Designing a minibinder for small ribosomal subunit protein bS6m

A tyrosine on a loop of the target, small ribosomal subunit protein bS6m, meets the starting binder's first helix at one edge of the site. From there, the helix of this 65-residue minibinder runs across the target's strands. All structures and binding outcomes here are computer predictions based on a model's assessment of the interface, not measurements.

Target sequence: MPRYELALILKAMKRPETAAALKRTIEALMDRGAVVRNLENLGERALPYKMSAHSQRHNRGGYFLVDFYAPTTTVESMMEYLSRDIDVIRPNIIKHPLTQEVKECEGIVPIPLEEKLYFAKKRK

Starting binder: PPHFNFPPSKGQYMSAMDRMMAMLYIEQFYEQGGKSREEALQFLKEKLKEEDPRLYNILKDYLNQ

The predicted pose of the binder on its target:
């Protein structure tokens, strides 16, 4: 399966709502045949300009990066799904810039999503 | 949509987030009434120097052409 990155800018929300949005996103990926390798919280910060998404204007957002394997058909479906999610300001999926062979284990890391978000809320 | 083709850097990475951020700064320039592609790239250069020096280094050959 090809390897991808999903960049997410989520609207600024409280921790439980942010975790719920990320959980929805990871579940949507897995429902479409993806294997999620990593979720990185890049932090909450100001947007470059006041961005409008879903009829709301935003000054700040939560920045996340998701590393996953998936069938090529997943990308288009996932982009459509994310474009409809009211909590997502901007999604972007690209093929992973550095593709490594994945031969040793095709297992997934169980998603400790709540714990990962809880412990990674402050990075740097 | 206007395209700014960001080349893959030799030995350096542009993640999905890096590409998104570069385009968002360009959008900021046009939102402020900018019109010139070359001025948009100059604006991007200055923003990256301030906000993301790592990404500036990845893109500097492209930006300084």
């Amino acid at each position: 399966m090809p390897r991808y990155e999903l960049a997410l800018i989520l609207k600024a929300m409280k921790r439980p709502e942010t975790a719920a949005a990320l959980k929805r996103t990871i579940e949507a990926l897995m429902d479409r045949g993806a294997v999620v390798r990593n979720l990185e919280n890049l932090g909450e910060r100001a947007l470059p300009y006041k961005m409008s998404a879903h009829s709301q204007r935003h000054n700040r957002g939560g920045y996340f990066l998701v590393d996953f394997y998936a069938p090529t058909t997943t990308v288009e479906s996932m982009m459509e799904y994310l474009s409809r999610d009211i909590d997502v300001i901007r999604p972007n999926i690209i093929k992973h810039p550095l593709t490594q062979e994945v031969k040793e284990c095709e297992g997934i890391v169980p998603i400790p999503l709540e714990e990962k978000l809880y412990f990674a809320k402050k990075r740097k | 949509p206007p395209h700014f083709n960001f080349p893959p850097s030799k030995g350096q990475y542009m993640s999905a987030m890096d590409r998104m951020m570069a385009m968002l700064y360009i959008e900021q320039f046009y939102e402020q009434g900018g019109k010139s592609r070359e001025e948009a790239l100059q604006f991007l250069k200055e923003k990256l120097k301030e906000e993301d020096p790592r990404l500036y280094n990845i893109l500097k050959d492209y930006l300084n052409q």

Each design makes one or more swaps in the running best, which is initially the starting binder.

Design 1. Q: In the binder's first helix, A16 rests against target E5, A7 and I94 and makes backbone hydrogen bonds with E5 and N92, while binder E31 touches target Y49. How do A16H and E31S fare together? A: The pair comes out behind in the prediction, with no reliable placement on the target. Histidine may crowd alanine's snug position, though either swap could be responsible.

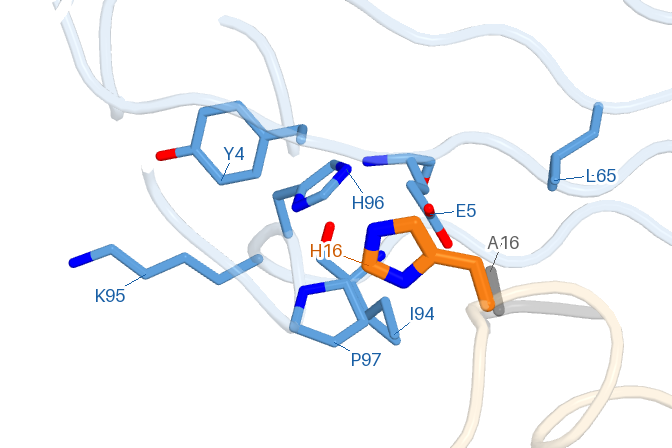
A16H is overlaid on the earlier pose near target E5, L65 and I94, with the old side chain gray, the new one orange and target residues blue. These views use one predicted model apiece and draw its polar contacts as dashes; the description keeps to bonds found in a majority of the models.

Design 2. Q: What does A16Y alone do where the binder's alanine meets target E5, A7 and I94? A: In the prediction, it comes out behind. The binder's position becomes uncertain, probably because a ring cannot fit where the helix lies so close to the strands.

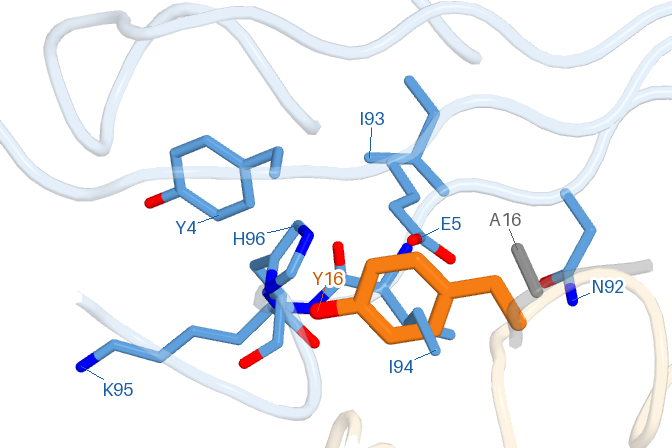
A16Y is overlaid on the earlier pose beside target E5, N92 and I94.

Design 3. Q: Binder E27 hydrogen-bonds to target Y49 and forms a salt bridge with R90. Binder Q28 touches Y49 and hydrogen-bonds to the target's P48 backbone. What follows from E27D with Q28E? A: This design comes out behind in the prediction and lacks a dependable pose. Aspartate may fall short of its partners, and glutamate lacks glutamine's hydrogen-bond donor, but the two effects cannot be separated.

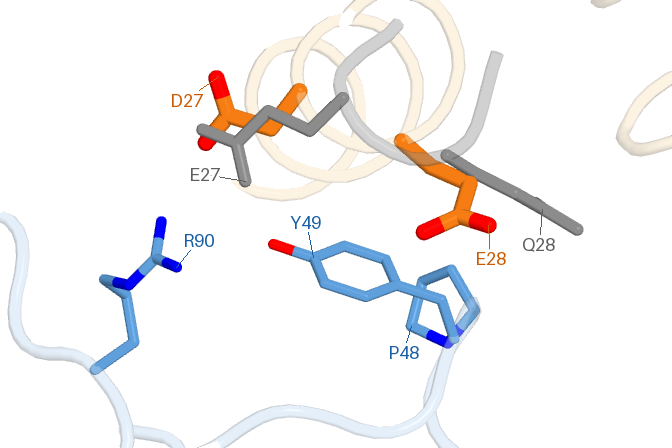
E27D and Q28E are superimposed near target P48, Y49 and R90.

Design 4. Q: Midway along the contact helix, binder M20 lies against target A7, I9, R90, P91 and N92. How does M20I compare? A: It comes out about level in the prediction and is not kept. The binder shifts, putting isoleucine against target A7 and Y63. Binder R19 trades target I94 for a salt bridge with E5, and binder L24 reaches target I9, so gains may offset losses.

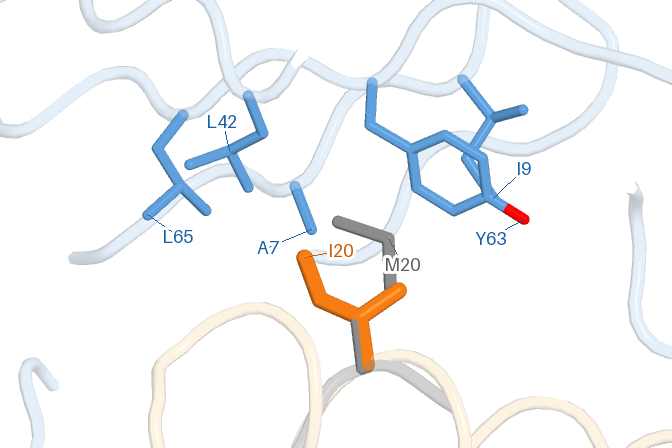
M20I appears in the new pose with target A7, I9 and Y63.

Design 5. Q: One turn along, binder L24 touches target P48 and M51. What is the effect of the polar swap L24Q? A: The prediction is roughly a tie, and leucine stays. In a shifted pose, glutamine contacts target I9, P48 and Y63. Its hydrogen bond to Y63 may repay the cost of placing an amide among nonpolar neighbours.

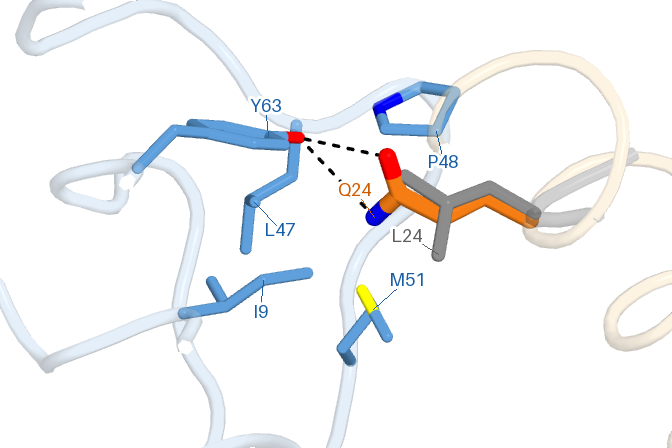
L24Q appears in the new pose among target I9, P48, M51 and Y63.

Design 6. Q: What happens when M20W puts tryptophan where the binder's methionine meets target A7, I9 and R90 through N92? A: It comes out behind the running best in the prediction. No clear docking emerges, suggesting that the rigid rings are too bulky here.

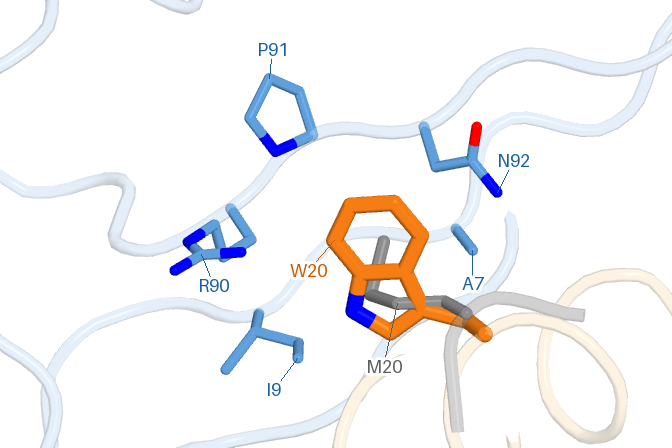
M20W is shown with target A7, I9 and R90.

Design 7. Q: Binder M17 contacts target A7, L42 and Y63, and binder E31 leans on target Y49. How does M17V with E31I do? A: The prediction has it coming out behind, without a trustworthy pose. Valine may lack methionine's reach, and both new residues branch near the backbone, which helices tend to disfavor. Neither swap is tested alone.

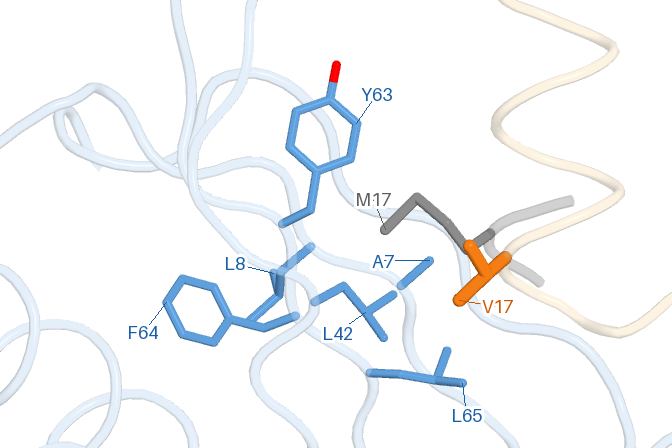
M17V is overlaid on the earlier pose near target A7, L42 and Y63.

Design 8. Q: Binder Y13, in a loop, has no consistent target partner, whereas M20 covers the target patch around A7 and I9. What comes of Y13W with M20R? A: Together they come out behind in the prediction, and the binder's placement is unresolved. Burying a charge near target R90 is a plausible cause, although the loop swap may contribute.

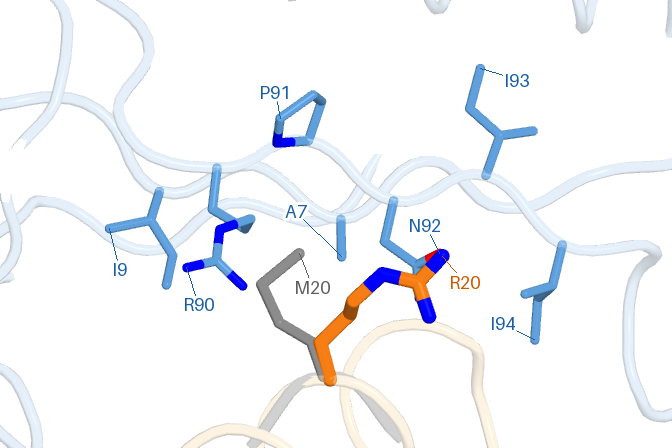
M20R is superimposed near target A7, I9 and R90.

Design 9. Q: Y13V changes the same loop residue, while E27S replaces the binder glutamate that engages target Y49 and R90. Where does this design land? A: It comes out behind in the prediction, with no settled pose. Serine cannot form the salt bridge, so E27's length and charge may matter, but both swaps tried there come with a second change.

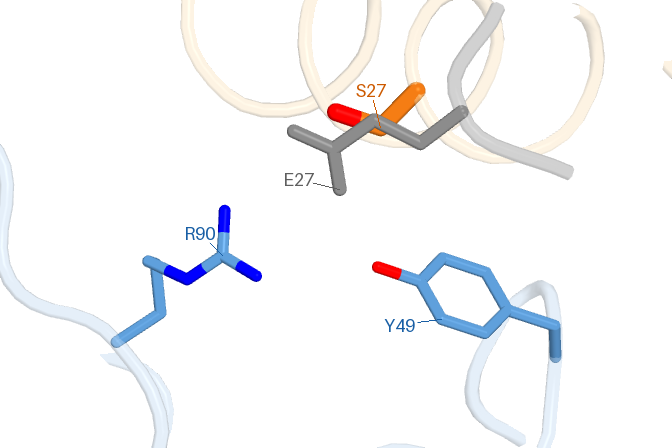
E27S is superimposed beside target Y49 and R90.

Design 10. Q: Binder S15, in the loop just before the contact helix, only grazes target E5, L65 and I94. What does S15R do? A: It comes out far ahead in the prediction and becomes the running best. Arginine lies against target E5 and forms a salt bridge with it, while binder M17 gains contact with target L65 and binder Q28 with target P48. The long, positive side chain probably anchors this end of the helix.

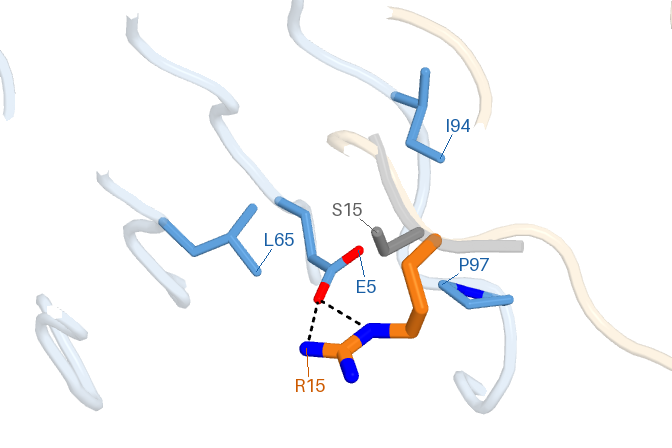
S15R is shown with target E5, L65 and I94.

Design 11. Q: Binder R19 extends from the helix to rest on target I94. How does R19M fare? A: In the prediction, this swap comes out far behind. Methionine merely brushes target N92, and binder Q28 loses its packing against target P48. Arginine's reach, or its charge near target E5, may be what is missing.

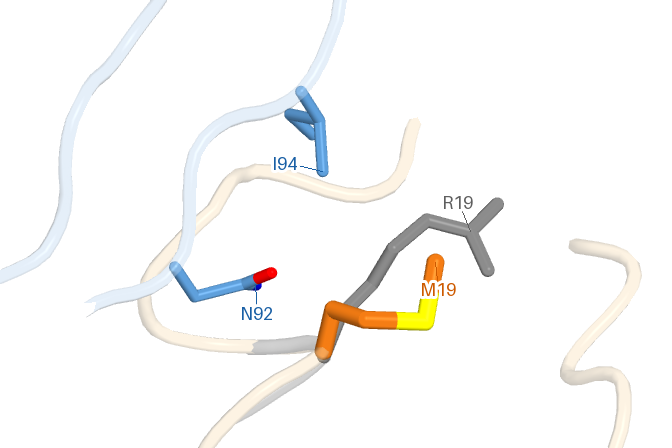
R19M is shown beside target N92 and I94.

Design 12. Q: Binder M20 still sits against target A7, I9 and R90 through N92. What is the result of M20Y? A: Tyrosine comes out far behind in the prediction, leaving the pose in doubt. Taken with tryptophan and isoleucine, it suggests a patch that accepts aliphatic side chains but has little room for large rings.

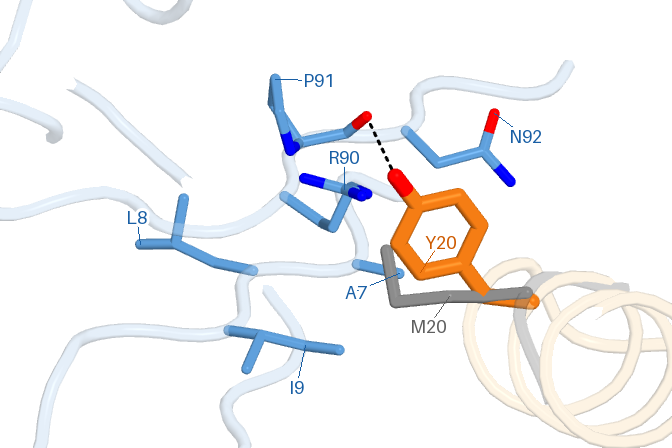
M20Y is shown among target A7, I9, P91 and N92.

Design 13. Q: Binder loop residue Q12 makes no lasting target contact, and binder R15 pairs with target E5. How do Q12H and R15S compare with the running best? A: They come out far behind in the prediction. Histidine finds no steady partner, serine only skims target E5 and I94, and binder A16, M17 and Q28 each lose some packing. The missing salt bridge is the likelier cause, though Q12H is not isolated.

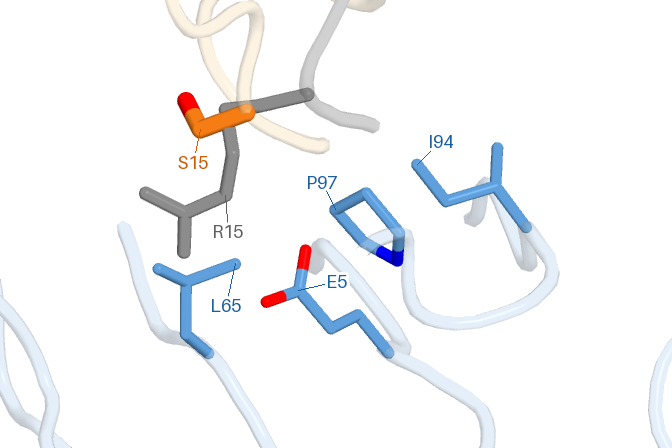
R15S is shown with target E5, L65 and I94.

Design 14. Q: Binder E31 touches target Y49, while D52, in a later binder loop, has no regular target contact. What do E31K and D52F bring? A: The design comes out ahead in the prediction, and both swaps join the running best. Lysine still touches Y49, and phenylalanine settles against target Y118 and F119. Binder M17 now contacts Y118 and binder D18 hydrogen-bonds to it, although Q28 packs less against target P48. The new aromatic cluster is a plausible explanation, but the charge reversal may also help.

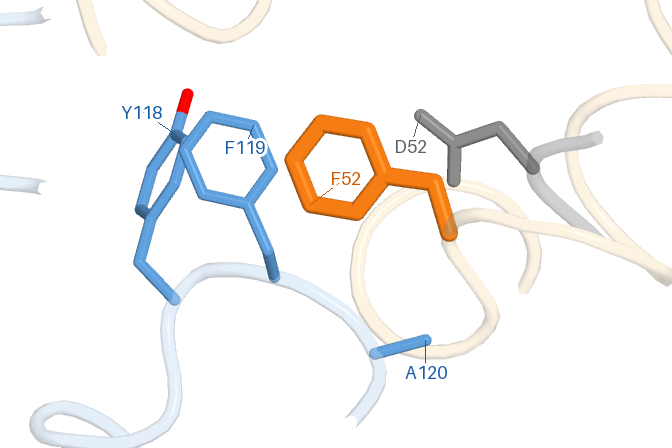
D52F is shown with target Y118, F119 and A120.

Design 15. Q: Binder R19 rests on target I94, and R54, in the binder's third helix, touches target E114. What happens with R19E and R54F? A: This combination comes out behind in the prediction. Phenylalanine contacts target E114 and Y118, and binder L24 gains target Y49, but glutamate hardly reaches target N92 and I94. As with R19M, losing R19 may be costly, though removing a positive charge near E114 could matter too.

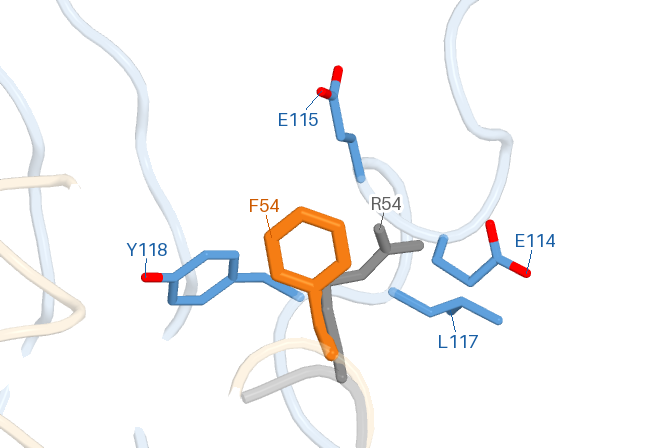
R54F is shown near target E114 and Y118.

Design 16. Q: Binder R15 now forms salt bridges with target E5 and E40. What does R15S do by itself? A: It comes out far behind in the prediction. Serine makes only glancing contact with target E5, I94 and Y118, and binder M17, D18 and P53 each lose an interaction. Binder Y13 picks up target E5 and H96, apparently too little to replace arginine's charge pairing.

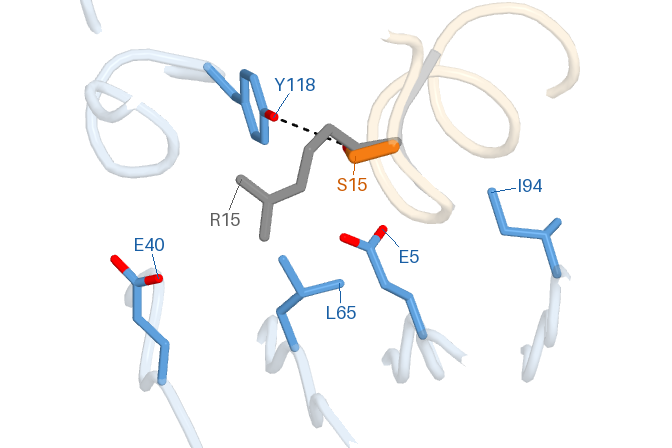
R15S is shown among target E5, E40, I94 and Y118.

Design 17. Q: Binder K31 lies against target Y49, and binder R54 against target E114. How do the charge-preserving swaps K31R and R54K fare? A: In the prediction, they come out behind. R31 keeps Y49 but sits near another positive charge, and K54 just brushes target A120. The pose shifts, and binder Y13 engages target E5 while binder R15 loses it. That broken salt bridge may explain the result, but it cannot be traced to either swap.

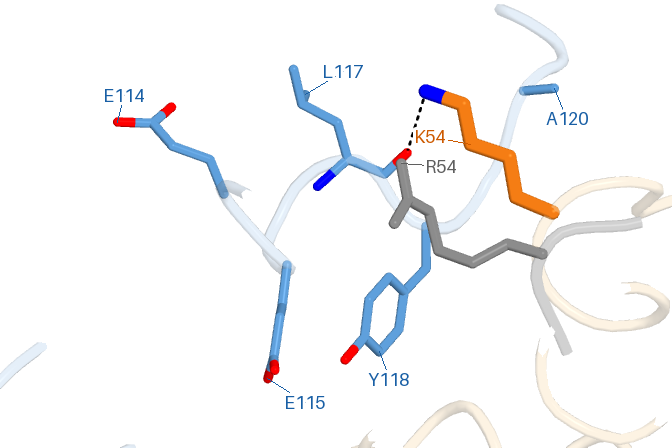
R54K is shown with target E114, Y118 and A120.

The overall best is design 14, which carries S15R, E31K and D52F. It comes out far ahead of the start in the prediction, with a confidently modelled interface.

Final binder: PPHFNFPPSKGQYMRAMDRMMAMLYIEQFYKQGGKSREEALQFLKEKLKEEFPRLYNILKDYLNQ

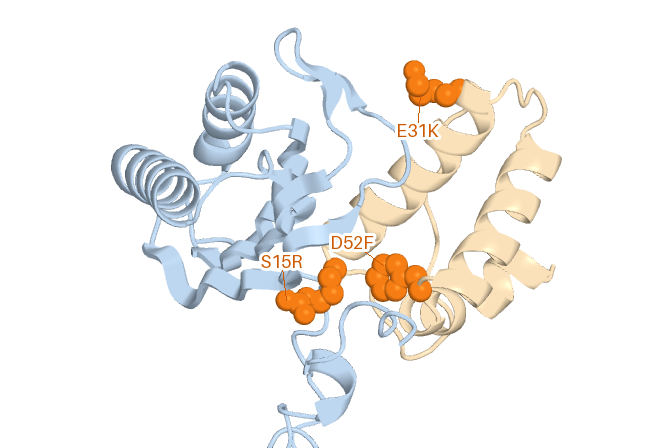
The whole final complex shows the target in pale blue and the binder in pale orange, with side chains that differ from the start as orange spheres.

Against this target, the predictions favor arginine at binder position 15, paired with target E5 and E40, and another at 19, against target I94. Over the strands, they favor a small residue at binder position 16 and an aliphatic one at 20, with methionine retained at 17. Position 24 accepts leucine or glutamine.

Support for the rest comes only from paired swaps. These point to keeping binder E27 and Q28 beside target P48, Y49 and R90, keeping binder R54 beside target E114, and combining binder K31 with F52, whose ring meets target Y118 and F119. The predictions argue most clearly against large rings at binder positions 16 and 20, and against giving up the arginine at 15 or 19.